The target, a phage tail assembly chaperone from Rhizobium (possibly a single domain of it), had the sequence MPEEAEPQGWDGYLWRAWNALKFDRNYPGMGGETPISYTAYARYADDHGIRGEEFEFFLKMMQAIDDEWLSWRAEQRRREEEASKNRRNA

The starting binder, a 122-residue nanobody, had the sequence QVQLQESGGGLVQAGGSLRLSCAASGRTSSLKAMGWFRQAPGKEREFVAAVYSVKDVIYNADSVKGRFTISRDNAKNTVSLQMNSLKPEDTAVYYCAASNQRSIYARDYSYWGQGTQVTVSS

Predicted starting complex, target first:
């Protein structure tokens, strides 16, 4: 499992937020998932009292975590496509 | 279990520059943040900037954005703080700090250097 799927303990609130928001994005008909929306982060932060400089930090960390997840997803799609090609060519 | 060693402080004229460095040694593989706080006389320690172990993302406090640049020296467990356009208000003891969590709050940092004085004269 990738790091973004496993952070626990002292990083818990960033992980909880990401898990709450991870489906607030576009899922593709083609291509890959898009990032979690700014609006989703802003609404979550408002609901949890995350404001000002703490919100800027929250947003920057959450986008970095989501970017790592998107990279992991892109690699998963590449591996599945390669496996599918191998099955068709067998 | 982590030791931090700062260097690079000193006296500088307003508008000038200084570069601080901090080397970490010991069990550094679990660190998720490494950066700088500062403390002026009579004030609490204030976050300045840090590098985080999520793609080496950086974050700077509003008071230093555009003037200070934090960078990480790969493989050496060293962070540096380039301080440009210094103001008398930047006068403080600067502390290197490290944490096993990603935070901007001093209470979340477990490892601290001994501090280096930066004095900016008008």
């Amino acid at each position: 499992m990738p790091e973004e799927a496993e952070p626990q303990g002292w990083d818990g609130y960033l992980w909880r937020a990401w898990n709450a928001l991870k489906f607030d994005r576009n899922y593709p008909g083609m291509g890959g998932e898009t990032p979690i929306s700014y609006t989703a982060y802003a609404r979550y932060a408002d609901d949890h009292g995350i404001r000002g400089e703490e919100f800027e930090f929250f947003l920057k960390m959450m986008q970095a975590i989501d970017d790592e997840w998107l990279s992991w997803r892109a690699e998963q799609r590449r591996r599945e496509e390669e496996a599918s090609k191998n099955r068709r060519n067998a | 279990q982590v030791q931090l060693q700062e260097s690079g402080g000193g006296l500088v004229q307003a508008g000038g520059s200084l570069r601080l460095s901090c080397a970490a040694s010991g069990r550094t593989s679990s660190l998720k943040a490494m950066g700088w706080f500062r403390q002026a006389p009579g004030k609490e320690r204030e976050f300045v900037a840090a590098v985080y172990s999520v793609k080496d993302v950086i974050y700077n406090a509003d008071s230093v954005k555009g003037r200070f640049t934090i960078s990480r020296d790969n493989a050496k467990n060293t962070v540096s703080l380039q301080m440009n356009s210094l103001k008398p208000e930047d006068t403080a003891v600067y502390y290197c700090a490290a944490s096993n969590q990603r935070s901007i709050y001093a209470r979340d940092y477990s490892y601290w250097g001994q501090g280096t004085q930066v004095t900016v004269s008008s």

Residues are numbered sequentially along each chain, without an antibody numbering scheme. The site was largely helical, with hydrophobic target residues (W10, F57, M61, A64, I65) flanked by mostly acidic ones. The binder's CDR2 lay along the stretch from target F57 to E68, while its CDR3 reached target W10, D11 and F57. All structures and binding outcomes described here were computed, and none was measured.

Round 1 applied Y52Q, K55Q and R102W to the starting binder, the initial working design, and the predicted verdict was strongly detrimental. Binder Y52 had rested against target F57 and M61, K55 had paired with target D67, and R102 with target E3 and D11. Losing an aromatic contact along with these salt bridges may have been too costly, but the variant could not be placed reliably.

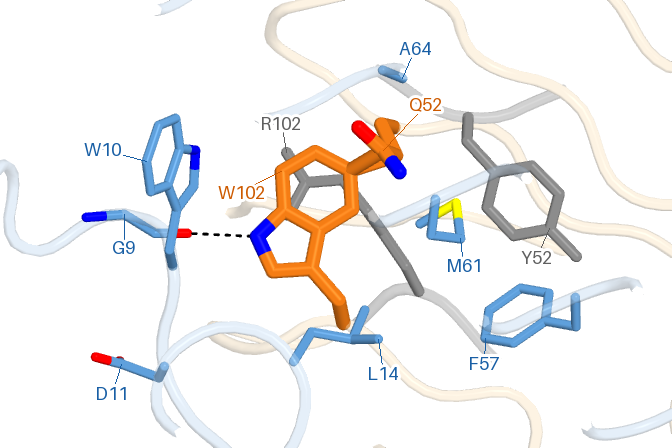
R102W and Y52Q near target D11, F57 and M61, with old side chains in gray, new ones in orange and target residues in blue. These views use one predicted model apiece and draw its polar contacts as dashes; the discussion ignores those that don't recur across predictions.

Round 2 combined Y52Q, N100H and S103N, and the working design was by far the better predicted binder of the two. Binder N100 had touched target W10, and S103 had only grazed target F57. The variant's position was uncertain, though replacing the Y52 ring with a polar amide was again a plausible cause.

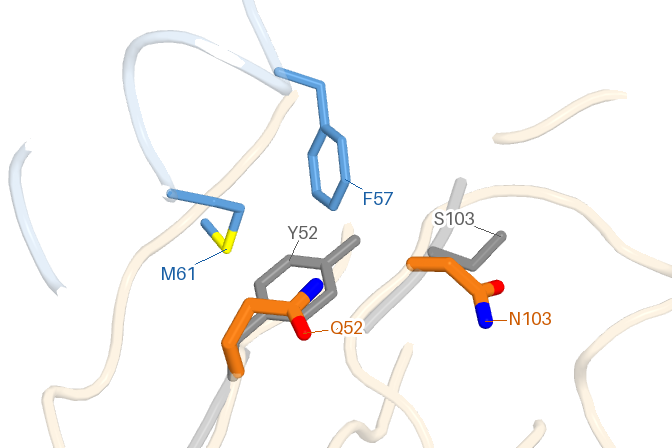
Y52Q and S103N, overlaid on the earlier pose, near target F57 and M61.

In round 3, with Y52G, N100E and R102Y, modelled binding was greatly diminished. No dependable complex emerged. Glycine left no side chain to cover target F57 and M61, and the CDR3 changes made the loop more negative beside acidic target D11.

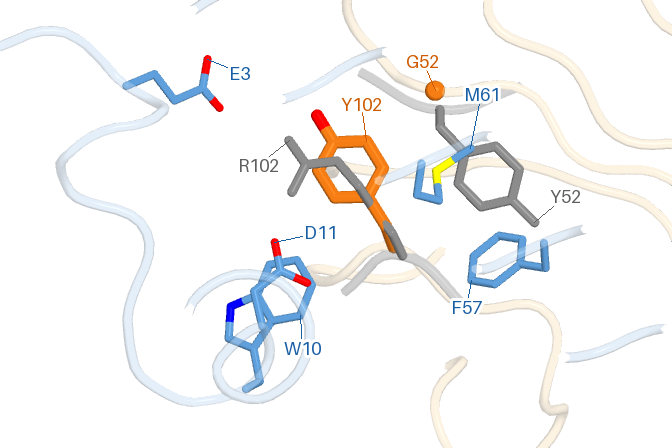
R102Y and Y52G, overlaid on the earlier pose, near target D11, F57 and M61.

In round 4, I58V, N100G and S103F appeared highly unfavorable to predicted binding. Binder I58 had hydrogen-bonded to target K60 through its backbone, which valine could also do. Glycine may have loosened CDR3, or phenylalanine crowded it, but without a credible pose the cause remained open.

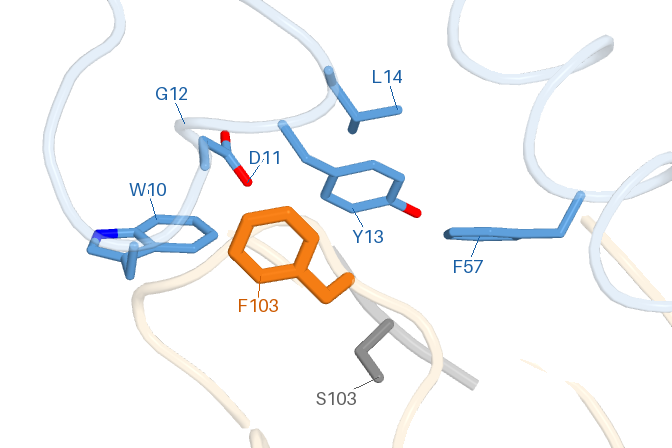
S103F, overlaid on the earlier pose, near target W10, L14 and F57.

Round 5 set V57P, I58P and Y105H against the working design, and computed binding was much weaker. Binder V57 had sat against target K60, M61 and A64, while Y105 had only brushed target E54. Proline restricts the backbone and lacks an amide hydrogen, so consecutive prolines may have distorted CDR2; no trustworthy placement was found.

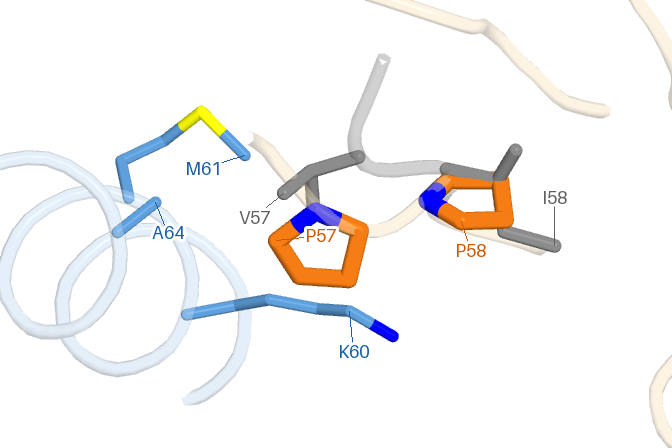
V57P and I58P, overlaid on the earlier pose, near target K60, M61 and A64.

In round 6, Y59F, N100R and Y105R made predicted binding stronger, and the variant became the working design. Binder F59 kept the tyrosine's contact with target F57 and extended to target E53 and E56. R105 formed a salt bridge with target E54, and binder I104 and D62 also gained contacts nearby. R100 found no stable partner, and binder Q101 drew away from target W10. The gain therefore probably arose around target E53 to F57, though no change was tested alone.

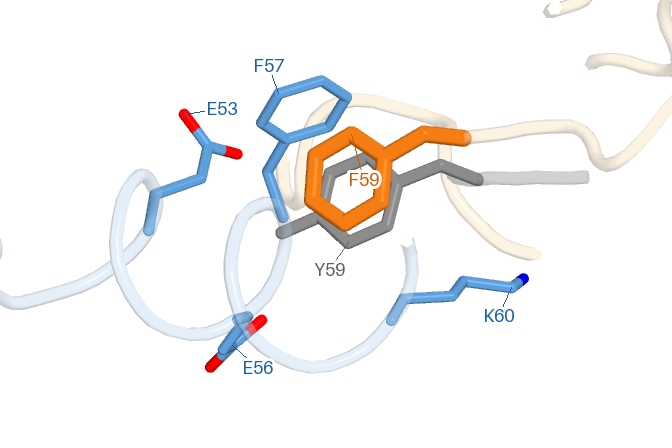
Y59F beside target E53, E56 and F57.

Round 7 introduced K55R and R102L, which were judged beneficial in the model and carried forward. Binder R55 kept the salt bridge with target D67, and its longer side chain added hydrogen bonds to the D67 backbone and target S71. Binder R102 had by then lost its original salt bridges and leaned on target L14. Leucine reached target L14, M61 and I65, a hydrophobic patch that plausibly suited it better.

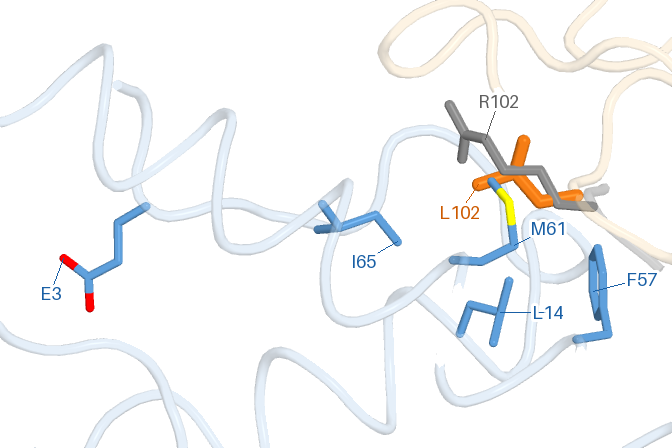
R102L beside target L14, M61 and I65.

Round 8 tested Y52N, V54G and R100Y, and the predictions heavily favored the working design. The binder shifted: N52 left target F57 and M61, G54 gave up valine's hold on target M61, A64 and I65, and Y100 merely skimmed target D11. Binder R55 also lost target D67 and S71. Removing hydrophobic bulk had probably unseated CDR2.

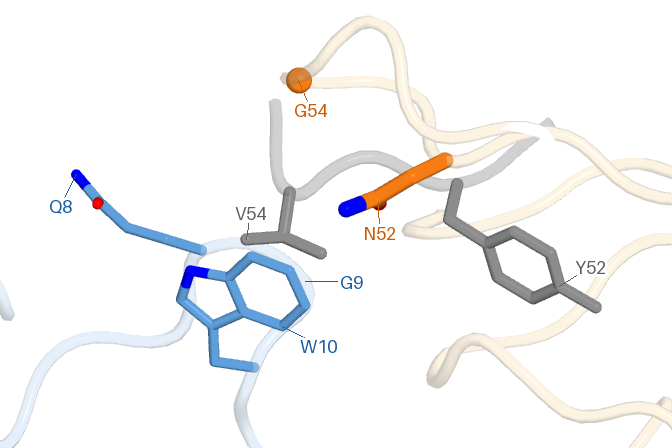
V54G and Y52N near target Q8, G9 and W10, with the old binder overlaid on the new pose.

In round 9, with V57A, Q101L and I104F, modelled binding was enhanced, and all three changes were kept. Binder L101 settled against target W10, which glutamine had only grazed, and the larger F104 added target E53 to its contacts with E54 and F57. These gains apparently outweighed the looser fit of binder A57 at target K60 and M61, and the loss of backbone hydrogen bonds from binder I58 and D62.

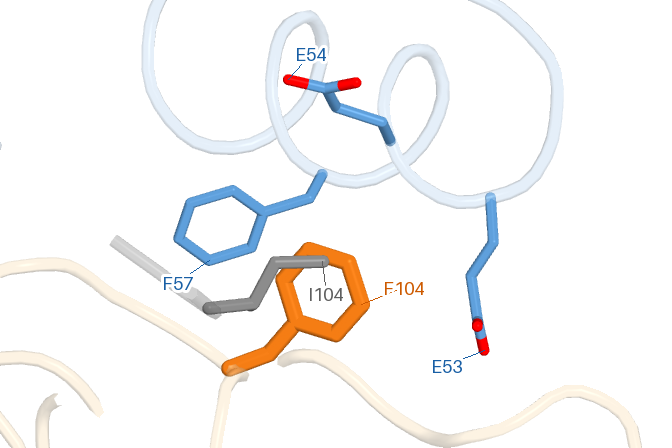
I104F beside target E53, E54 and F57.

In round 10, F59A, L101Y and L102K seemed very unfavorable to computed binding. The complex could not be modelled with confidence. Alanine removed a ring from target F57, tyrosine altered the side chain facing target W10, and lysine returned a charge to the patch at target L14 and M61; any of these could have contributed.

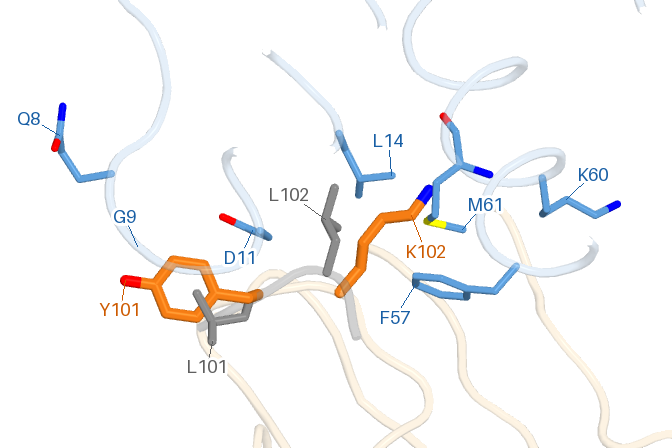
L102K and L101Y, overlaid on the earlier pose, near target D11, L14 and M61.

Round 11 compared K32L and L102N with the working design, and predicted binding was far weaker. Binder K32, in CDR1, had formed a salt bridge with target D11, which leucine could not maintain. N102 still touched target L14 and M61, but presented a polar amide to them and lost the backbone hydrogen bond to D11. The binder also moved.

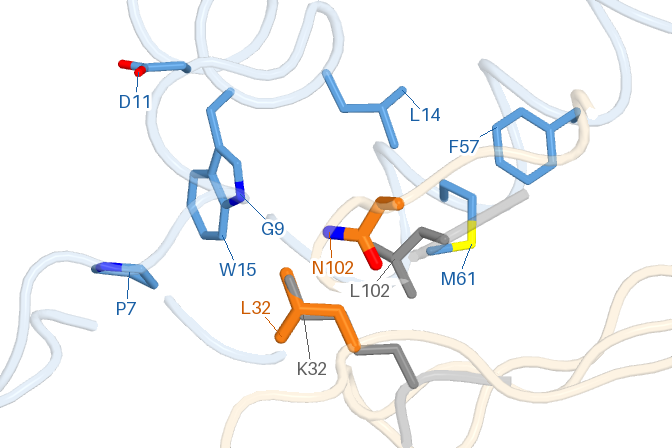
L102N and K32L near target D11, L14 and M61.

In round 12, V54S, L102D and F104M made modelled binding much weaker. In a shifted pose, binder S54 lost target A64 and I65, while M104 retained phenylalanine's partners. D102 lost the backbone bond to target D11 and placed a carboxylate against target L14 and M61, where shedding water was probably costly.

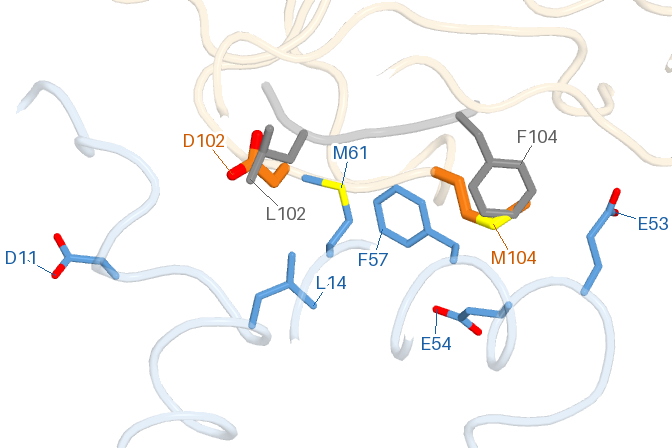
L102D and F104M near target L14, M61, E54 and F57.

Round 13 paired V54Y with L102E, and the predicted effect was severely detrimental. Binder Y54 gained contacts, including target W15 and hydrogen bonds to target E68 and the A64 backbone. However, the binder shifted, R55 lost its salt bridge with target D67, and E102 lost target L14 and D11. The new contacts apparently did not compensate for those disrupted.

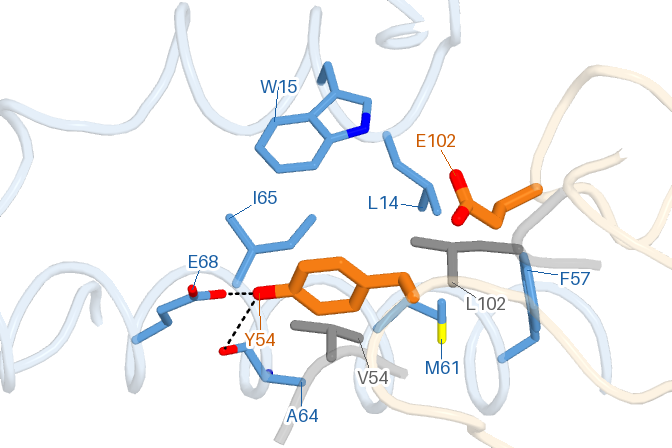
V54Y and L102E near target L14, M61, A64 and E68.

Round 14 brought K32R and Y52V, and the working design was expected to bind far better. No reliable arrangement was obtained. Arginine preserved the charge that had faced target D11, so suspicion fell on valine, which was hydrophobic but perhaps too short to cover target F57 and M61.

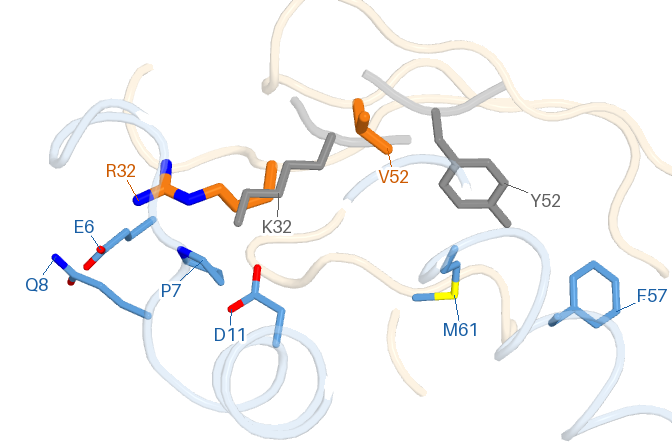
K32R and Y52V near target D11, F57 and M61.

In round 15, with R55H, L102Q and S103F, computed binding was sharply diminished and the pose was uncertain. Histidine, shorter and mostly neutral, was unlikely to reproduce arginine's links to target D67 and S71. Glutamine made position 102 polar, and F103 again added bulk beside target F57.

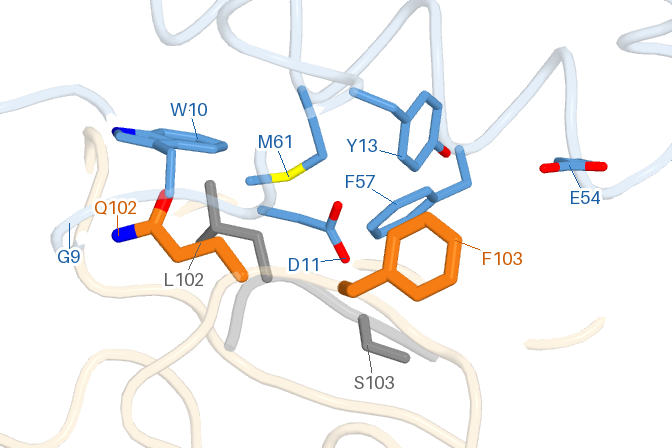
L102Q and S103F, overlaid on the earlier pose, near target D11, F57 and M61.

In round 16, I58W, S103M and F104K appeared deeply unfavorable to predicted binding. Binder I58 and S103 had made only glancing contacts, and both were enlarged. Lysine might have paired with target E53 or E54, but removed the ring beside target F57. With no convincing complex, these effects could not be separated.

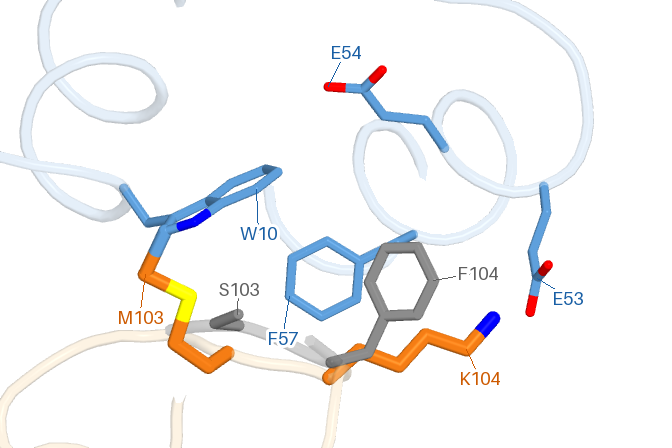
F104K and S103M, overlaid on the earlier pose, near target E53, E54 and F57.

Round 17 weighed F59Y, L101Q and F104I against the working design, and modelled binding was weaker. Each change restored a starting residue. Binder Y59 kept its contacts and added a hydrogen bond to the backbone of target E53, but Q101 left target W10, I104 retained only target F57, and L102 lost target M61. The looser fit of CDR3 was the likeliest explanation.

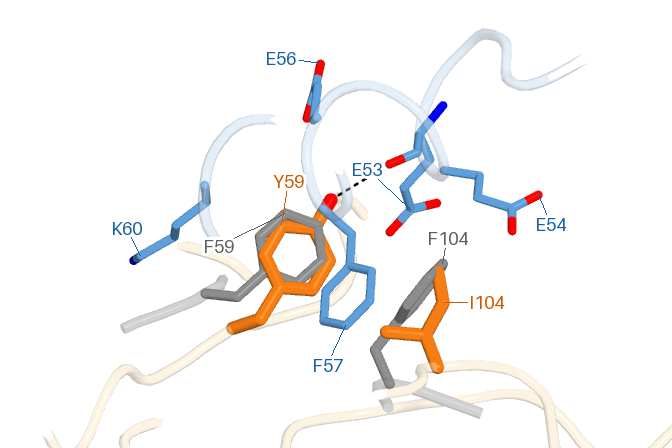
F59Y and F104I beside target E53, E54, E56 and F57.

In round 18, R55G, L101Q and F104I made predicted binding weaker. Binder G55 offered a backbone hydrogen bond to target E68 in place of arginine's links to D67 and S71. Again, binder Q101 left target W10 and L102 lost target M61, supporting a joint role for L101 and F104 in seating CDR3.

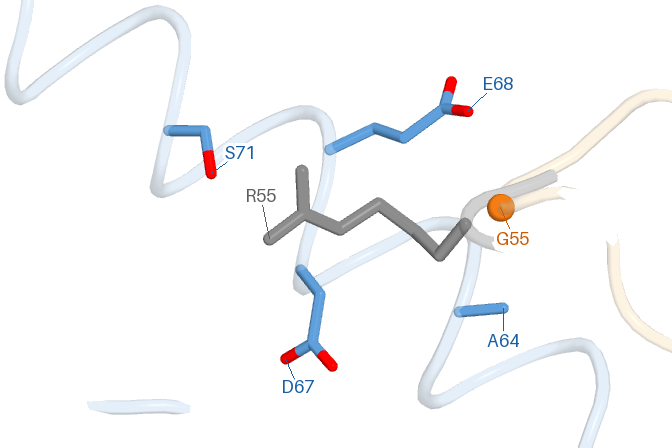
R55G beside target A64, D67, E68 and S71.

The best design overall came from round 9 and carried K55R, V57A, Y59F, N100R, Q101L, R102L, I104F and Y105R. It had a confidently modelled interface and was predicted to bind far better than the start. Its sequence was QVQLQESGGGLVQAGGSLRLSCAASGRTSSLKAMGWFRQAPGKEREFVAAVYSVRDAIFNADSVKGRFTISRDNAKNTVSLQMNSLKPEDTAVYYCAASRLLSFRARDYSYWGQGTQVTVSS

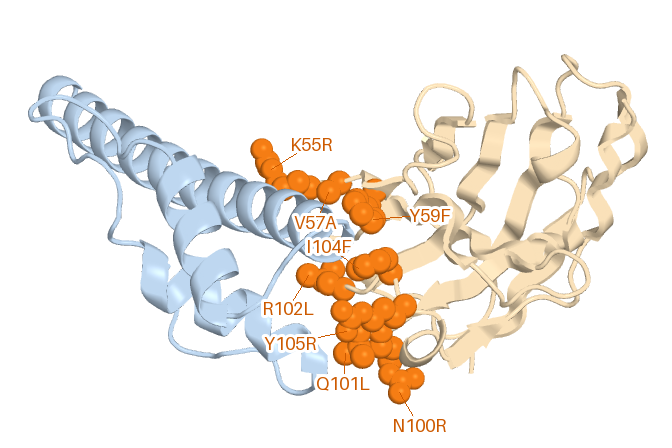
The final complex, with the target in pale blue, the binder in pale orange and side chains differing from the start as orange spheres.

Although changes were always tested in groups, the predictions favored a hydrophobic center with positive charges around it. Binder Y52, F59 and F104 surrounded target F57 with aromatic rings, V54 fitted against target A64 and I65, L101 against target W10, and L102 against target L14 and M61. At the rim, binder K32, R55, K65 and R105 paired with target D11, D67, E56 and E54, respectively. The predictions disfavored variants that replaced Y52 or V54, exchanged L102 for a polar or charged residue, enlarged S103, or put prolines in CDR2.